The target was a type 11 methyltransferase from Pseudomonadota.

Target sequence: MTSYDAADLIPLEGFTPLQIDEKTPISKKIQYACGLNAFKGWLNVDFFDDALIWNFTHFGGVPRNVAENVYKLNILDRHPFPDNYFDYAFCEDFVEHIQQKDAILFLFEVYRTLKPGGILRLSTPGLDGVMNVHFNKPNYESILENQDSAYTRWGHVHFFTHESLKTMASYIGYREYHPVSYGESLHKELEHLETRAEQNEYKINLYSELTK

Starting 93-residue minibinder: MTITPDMALESMEHAFEKLVQLVRPKLSEENIAEVKKLFDKVMDSARKPGGVAQARKDLKEMIDFLRSKLPEDMNPYLRLYRQIFRYLLRKLE

Here is the predicted structure of the unmutated complex.
Amino acid sequence: MTSYDAADLIPLEGFTPLQIDEKTPISKKIQYACGLNAFKGWLNVDFFDDALIWNFTHFGGVPRNVAENVYKLNILDRHPFPDNYFDYAFCEDFVEHIQQKDAILFLFEVYRTLKPGGILRLSTPGLDGVMNVHFNKPNYESILENQDSAYTRWGHVHFFTHESLKTMASYIGYREYHPVSYGESLHKELEHLETRAEQNEYKINLYSELTK
Amino acid sequence: MTITPDMALESMEHAFEKLVQLVRPKLSEENIAEVKKLFDKVMDSARKPGGVAQARKDLKEMIDFLRSKLPEDMNPYLRLYRQIFRYLLRKLE
């Protein structure tokens, strides 16, 4: 029996999947795909696996936020949360790693579990930004090289635009879609959440708030 | 992706470098040197056949040393790194 290992540590390997019921909810704010950068006062979830640990040790910086409410969850499955539960949701740099069709299910489950008037704040590399940063010479060899630098190297499979996200959000039932700026929000709980300042400096990411 | 034993050892060294970057502003050079010695013990044990159990004990010693020298607000970071190292040590079993 190991004292404190399971209770004191981020739930990587060996933790049971998150279970939520009316007796256990800790926060009305959730961060999806948190990696090792968890927000204090939020429920933080990710699918902690070998790829996440490898990327952290080889490419990631020192974690800026560490919290105890970090749980393993496959967020591409049905989410184990009640309808209309969260006030706020945040997701940074996740949806570019999944197929577009899977993003529809993910965004729906976020919608389902948000309260009416609740907000998803979303950031991801946008197609326009990716094209501007990575694709500057329209010839065969350059395009092949840029496919690696923009897609294959990072496991990026699809880049959204504000228009494609707005279309999906409208289908799902979000009543508002607002392009926003890095770190800025009319809602104090959503200010200064993004951690990728360099992606903002190069204008590669899009930022949006989707209201239920 | 699957982390092999050699990849796990490499990841442990990189994770330790990040830990040192995090704690260096808050520790004396003597304490930095001591934590590096303690990490060397972890790695020496981890590289031996059947050495993971001893490496876990050596890891606890290193984390306890750091906890004793650092402010309490660093404890969540020390817990994070201990979990990362334990995850990687399991790849050596």

The site comprised a helical stretch of the target, Asp50 to His58, and surrounding loops, including Leu12 to Thr16, Leu36, Phe48 and Gly61 to Glu68. The binder met it with its N-terminal loop and helices 1 and 4. All structures and effects on binding came from prediction, and none was measured. Each mutant was built on and compared with the incumbent, the best binder so far.

## Mutant 1

H14E, Q21M and K91E brought a large predicted loss. Binder His14 had rested against target Thr57 and His58, Gln21 had touched target Val62, and Lys91 had formed a salt bridge with target Asp50. The mutant could not be placed reliably. Swapping that bridge for two like charges was a plausible cause, though no mutation was tested alone.

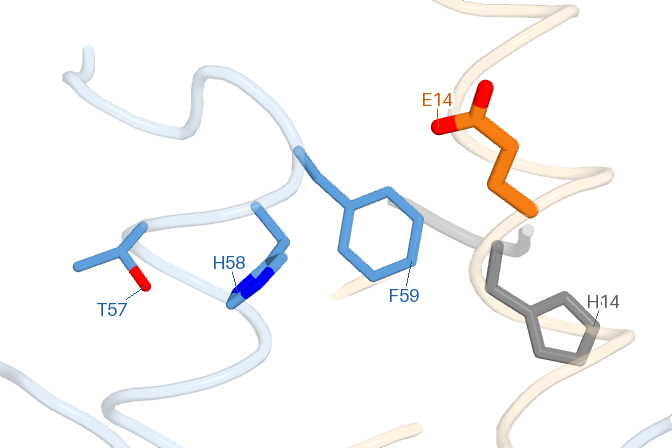
H14E near target Thr57 and His58, with the old side chain gray, the new one orange and target residues blue. Dashes in these pictures mark polar contacts in a single prediction; the text follows the consensus of the predictions, so the two can differ.

## Mutant 2

With R79K and Y87I, the ranking hardly moved. Binder Arg79 had touched target Asp8, while Tyr87 had hydrogen-bonded to target Asp50 and leaned on Ile53. Neither replacement kept a consistent contact, although binder Leu80 gained target Phe15. The contacts did not explain why these losses cost so little.

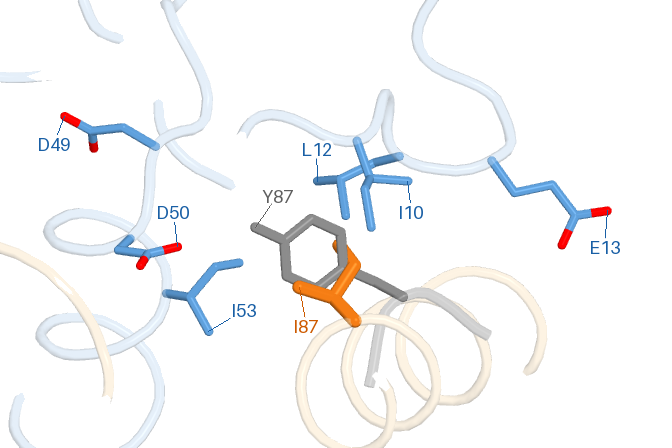
Y87I near target Asp49, Asp50 and Ile53.

## Mutant 3

K18L, Y77I and Y87D ranked far worse, with no dependable pose. Binder Lys18 had hydrogen-bonded to the target backbone at Phe56 and Gly60, and Tyr77 to that of target Arg64. Neither new side chain could do so. The binder's Asp87 also risked repelling target Asp50, its predecessor's partner.

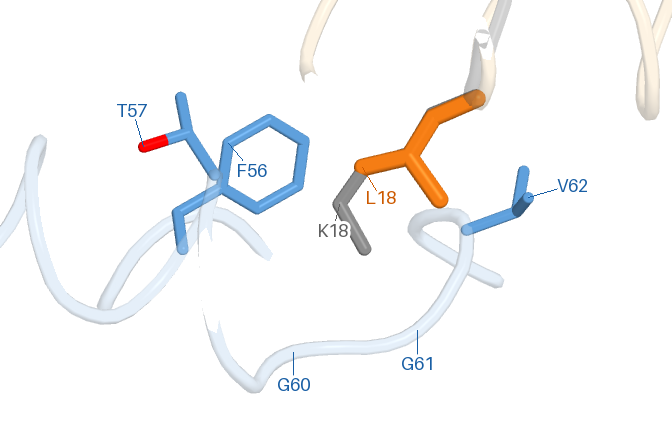
K18L, laid onto the earlier design's pose, near target Phe56, Gly60 and Gly61.

## Mutant 4

T2Y and L80E were predicted to impair binding severely. Binder Thr2 had only grazed target Asp50, but Leu80 had nestled among target Ile10, Leu36, Pro63 and Val66. The mutant's position was uncertain. Burying a charge among those nonpolar residues seemed the likelier problem.

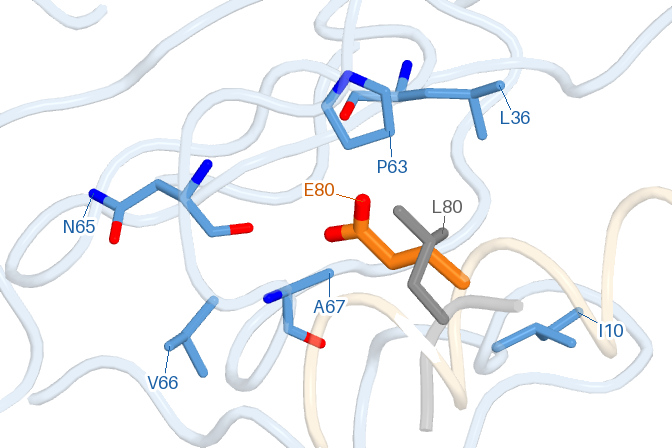
L80E among target Ile10, Leu36, Pro63 and Val66.

## Mutant 5

Predicted affinity decreased sharply with S11D and R86Y. Binder Ser11 had hydrogen-bonded to target Thr57, whereas Arg86 had lacked a regular partner. No trustworthy pose emerged. A carboxylate may have been a poor substitute for the small, neutral hydroxyl in that close contact.

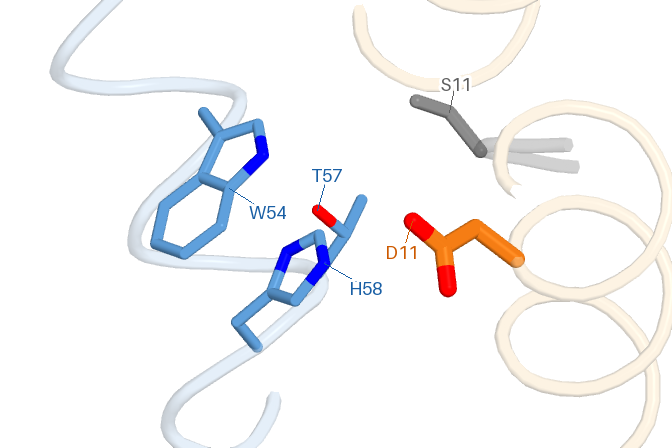
S11D near target Trp54, Thr57 and His58.

## Mutant 6

I3V and L80F ranked worse, and the binding mode became uncertain. Binder Ile3 had lain against target Asp50 and Ile53, with a backbone hydrogen bond to the former. Valine may have shortened that reach, or phenylalanine may have fitted poorly into the hydrophobic patch that had held binder Leu80.

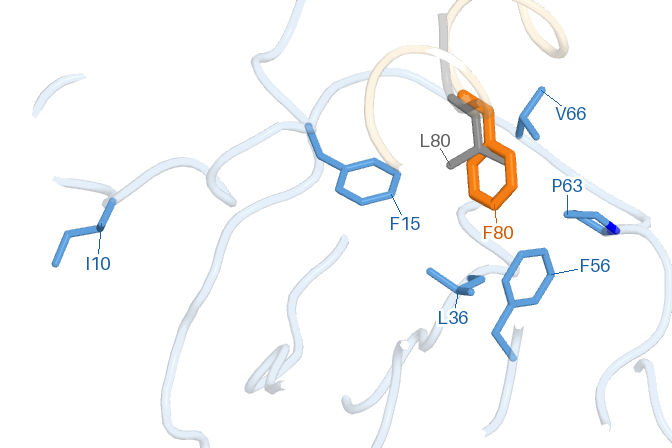
L80F among target Ile10, Phe15, Leu36, Pro63 and Val66.

## Mutant 7

E10K and A15L left predicted affinity essentially unchanged. Binder Lys10 lost the glutamate's hydrogen bond to target His58, while Leu15 reached target Phe56 and Thr57, where alanine had only brushed the latter. Binder Ile84 gained target Ile53, and Leu80 lost target Pro63. Gains and losses may have cancelled.

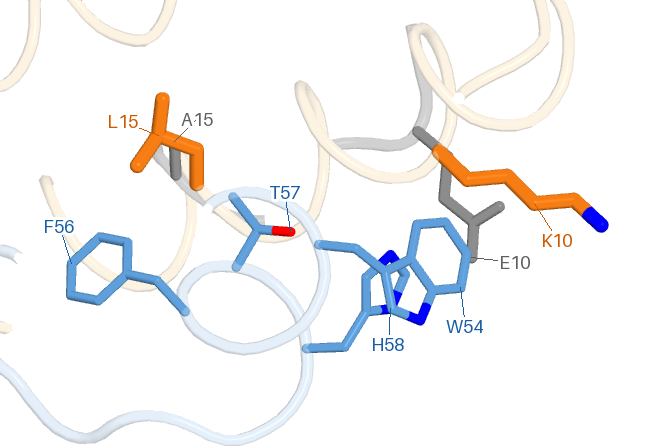
E10K and A15L near target Phe56, Thr57 and His58.

## Mutant 8

T2H, S11I and Q83Y ranked level with the incumbent. The pose shifted, and binder His2 stayed peripheral. Binder Ile11 exchanged serine's hydrogen bond to target Thr57 for contact with Trp54, and neighboring Glu10 lost target His58. Binder Tyr83 lay against target Leu12 and Glu13, giving up glutamine's backbone hydrogen bond to target Ile10.

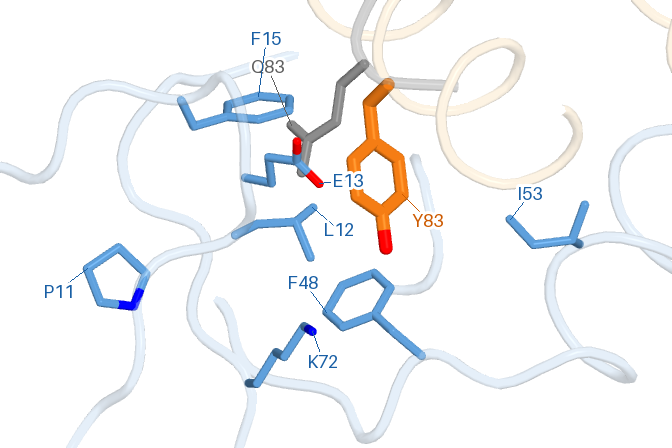
Q83Y near target Leu12, Glu13 and Phe48.

## Mutant 9

K18L and Q83F produced a predicted gain and became the incumbent. Binder Leu18 touched target Gly61 in place of lysine's backbone hydrogen bonds. Binder Phe83 also surrendered a hydrogen bond, but settled against target Leu12 and Phe48, nonpolar surroundings suited to an aromatic ring. Binder Arg86 gained a salt bridge with target Glu13. K18L had also appeared in mutant 3, suggesting that its companions mattered to that loss.

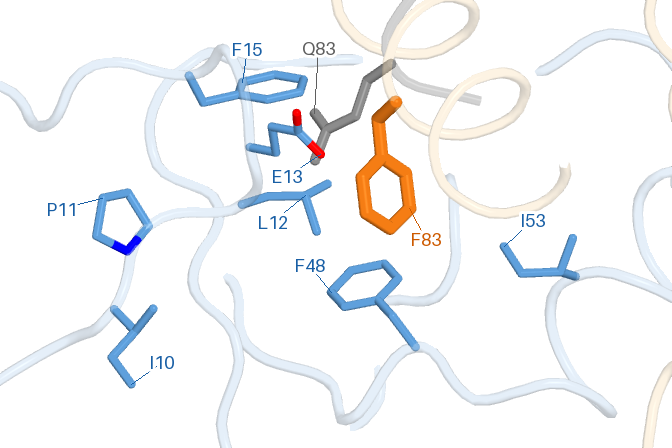
Q83F near target Leu12, Phe15, Phe48 and Ile53.

## Mutant 10

The modelled interface improved with M1F, M74I and P76L, and all three were carried forward. Binder Phe1 retained methionine's contacts with target Ala51 and Trp54 and added Asp50. Binder Leu76 extended beyond proline's partner, target Val66, to Ala67 and Glu68, while Tyr77 gained a hydrogen bond to the backbone of target Pro63. Binder position 74 still made no lasting contact. Broader coverage at both ends of the site probably helped.

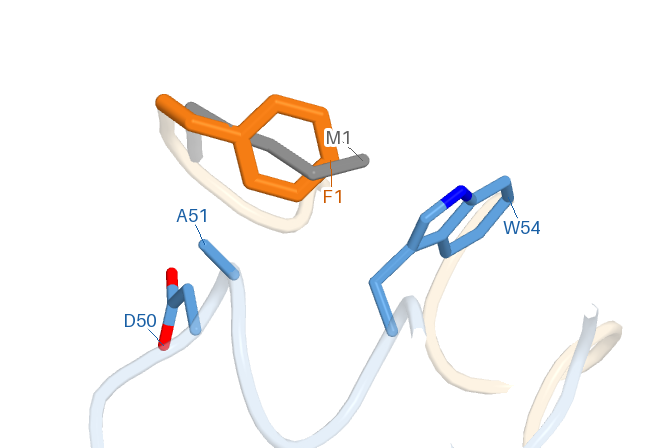
M1F against target Asp50, Ala51 and Trp54.

## Mutant 11

L80D and R86I caused a large predicted loss. Binder Asp80 sat among target Phe15, Pro63 and Val66, having lost leucine's contact with Leu36. Binder Ile86 still touched target Glu13 but could not form a salt bridge, and Leu76 lost target Ala67 and Glu68. As in mutant 4, an acid in nonpolar surroundings was suspect.

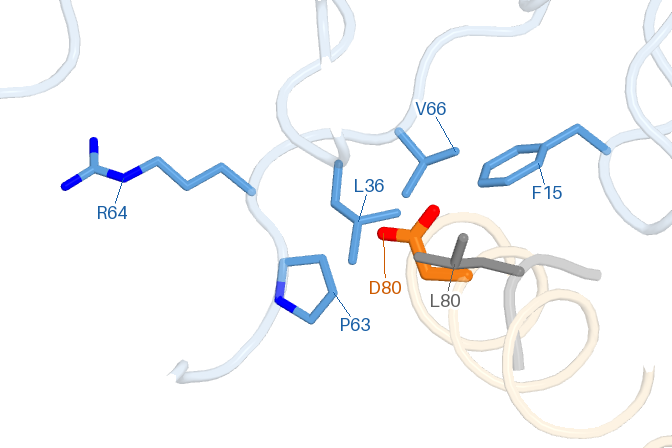
L80D among target Phe15, Leu36, Pro63 and Val66.

## Mutant 12

I3E, L76F and R79V ranked far below the incumbent, and the complex could not be modelled with confidence. Binder Glu3 would have brought negative charge beside target Asp50. Binder Phe76 replaced a leucine fitted along target Val66 to Glu68, and Val79 may have been too short to reach target Phe15 as arginine had.

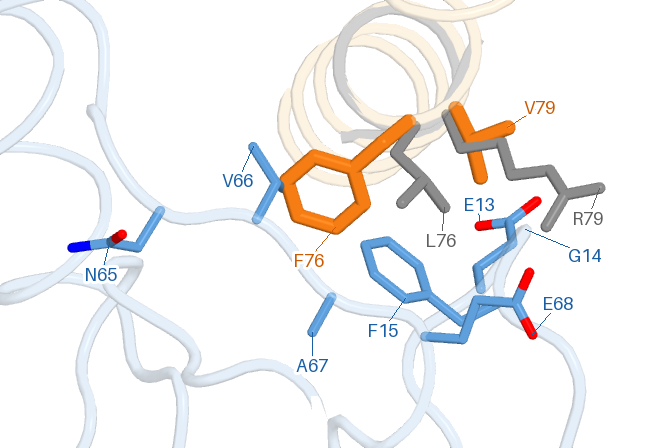
L76F and R79V, laid onto the earlier design's pose, near target Phe15, Val66, Ala67 and Glu68.

## Mutant 13

Predicted affinity increased with R79K and Y87H, giving a new incumbent. Binder Lys79 kept the contact with target Phe15 and added a salt bridge to Glu68. The smaller binder His87 made fewer contacts than tyrosine but retained target Ile53 and a hydrogen bond to Asp50. Binder Phe83 and Ile84 both gained target Ile53. Lys79 had found no partner in mutant 2, so its bridge apparently depended on the other binder residues present.

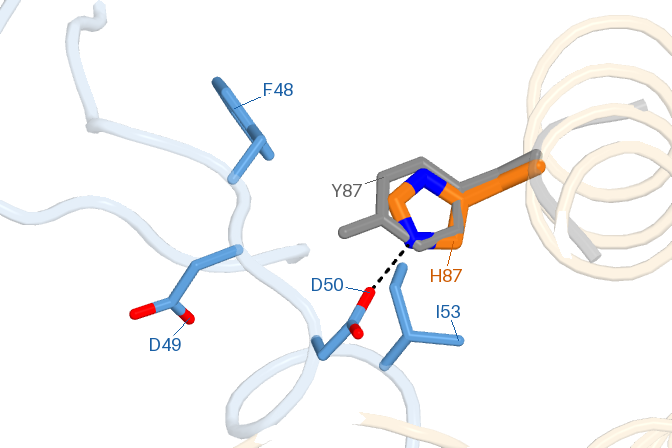
Y87H near target Asp50 and Ile53.

## Mutant 14

S11L and H14R were predicted to impair binding. Binder Arg14 kept histidine's contacts with target Thr57 and His58. Binder Leu11 reached target Trp54 but lacked serine's hydrogen bond to Thr57, and Glu10 lost its bond to target His58. The added bulk apparently did not repay those polar losses.

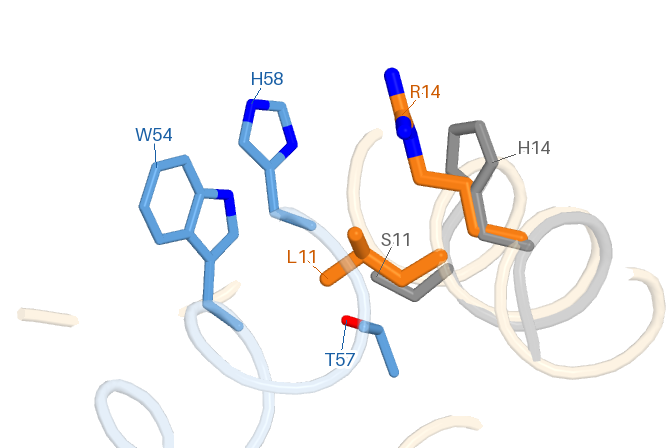
S11L and H14R near target Trp54, Thr57 and His58.

## Mutant 15

The modelled interface deteriorated greatly with S11V and L76Y. Binder Val11 touched target Trp54, and the hydrogen bonds to target Thr57 and His58 again disappeared. Binder Tyr76 kept target Val66 and Ala67 but lost Glu68. Since mutant 8 had absorbed the same polar losses, the ring may have added to the damage.

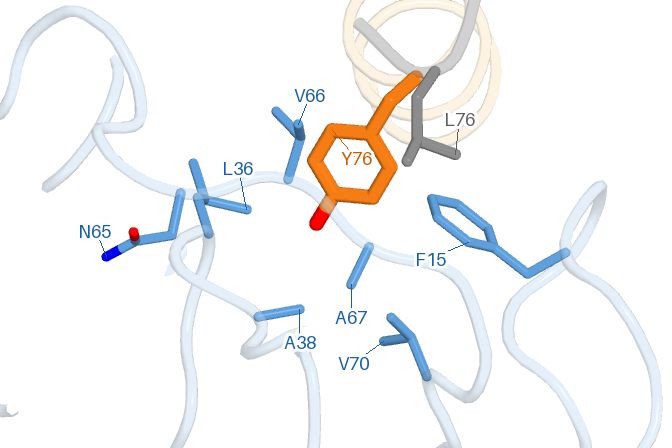
L76Y near target Val66 and Ala67.

## The best design

Mutant 13 ranked best, far above the start, with a confidently predicted interface. It carried M1F, K18L, M74I, P76L, R79K, Q83F and Y87H.

Final sequence: FTITPDMALESMEHAFELLVQLVRPKLSEENIAEVKKLFDKVMDSARKPGGVAQARKDLKEMIDFLRSKLPEDINLYLKLYRFIFRHLLRKLE

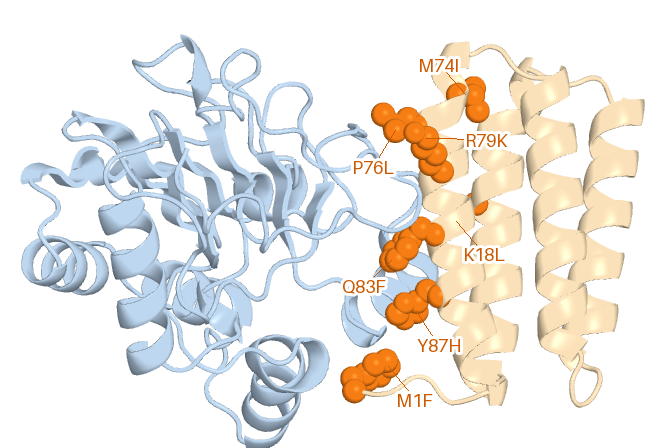
The final complex, target pale blue and binder pale orange, with side chains that differ from the start as orange spheres.

## What the target wanted

Because mutations always came in groups, individual preferences remained inferences. The predictions favored hydrophobic coverage: binder Phe1, Ile3 and Met7 around target Trp54; Phe83, Ile84 and Leu88 around target Ile53; Leu18 and Tyr81 against target Phe56; and leucines at binder positions 76 and 80, along target Val66 to Glu68 and against target Leu36 and Pro63, respectively.

They also favored complementary polar groups: binder Ser11 for target Thr57, Glu10 for target His58, His87 and Lys91 for target Asp50, Lys79 for target Glu68, and Arg86 and Arg90 for target Glu13. Replacing binder Ser11 with an aliphatic residue was at best neutral.

The predictions argued against acids at binder positions 3, 87 and 91, all near target Asp50, acids at binder positions 11 and 80, and aromatic rings in place of binder Leu76 or Leu80.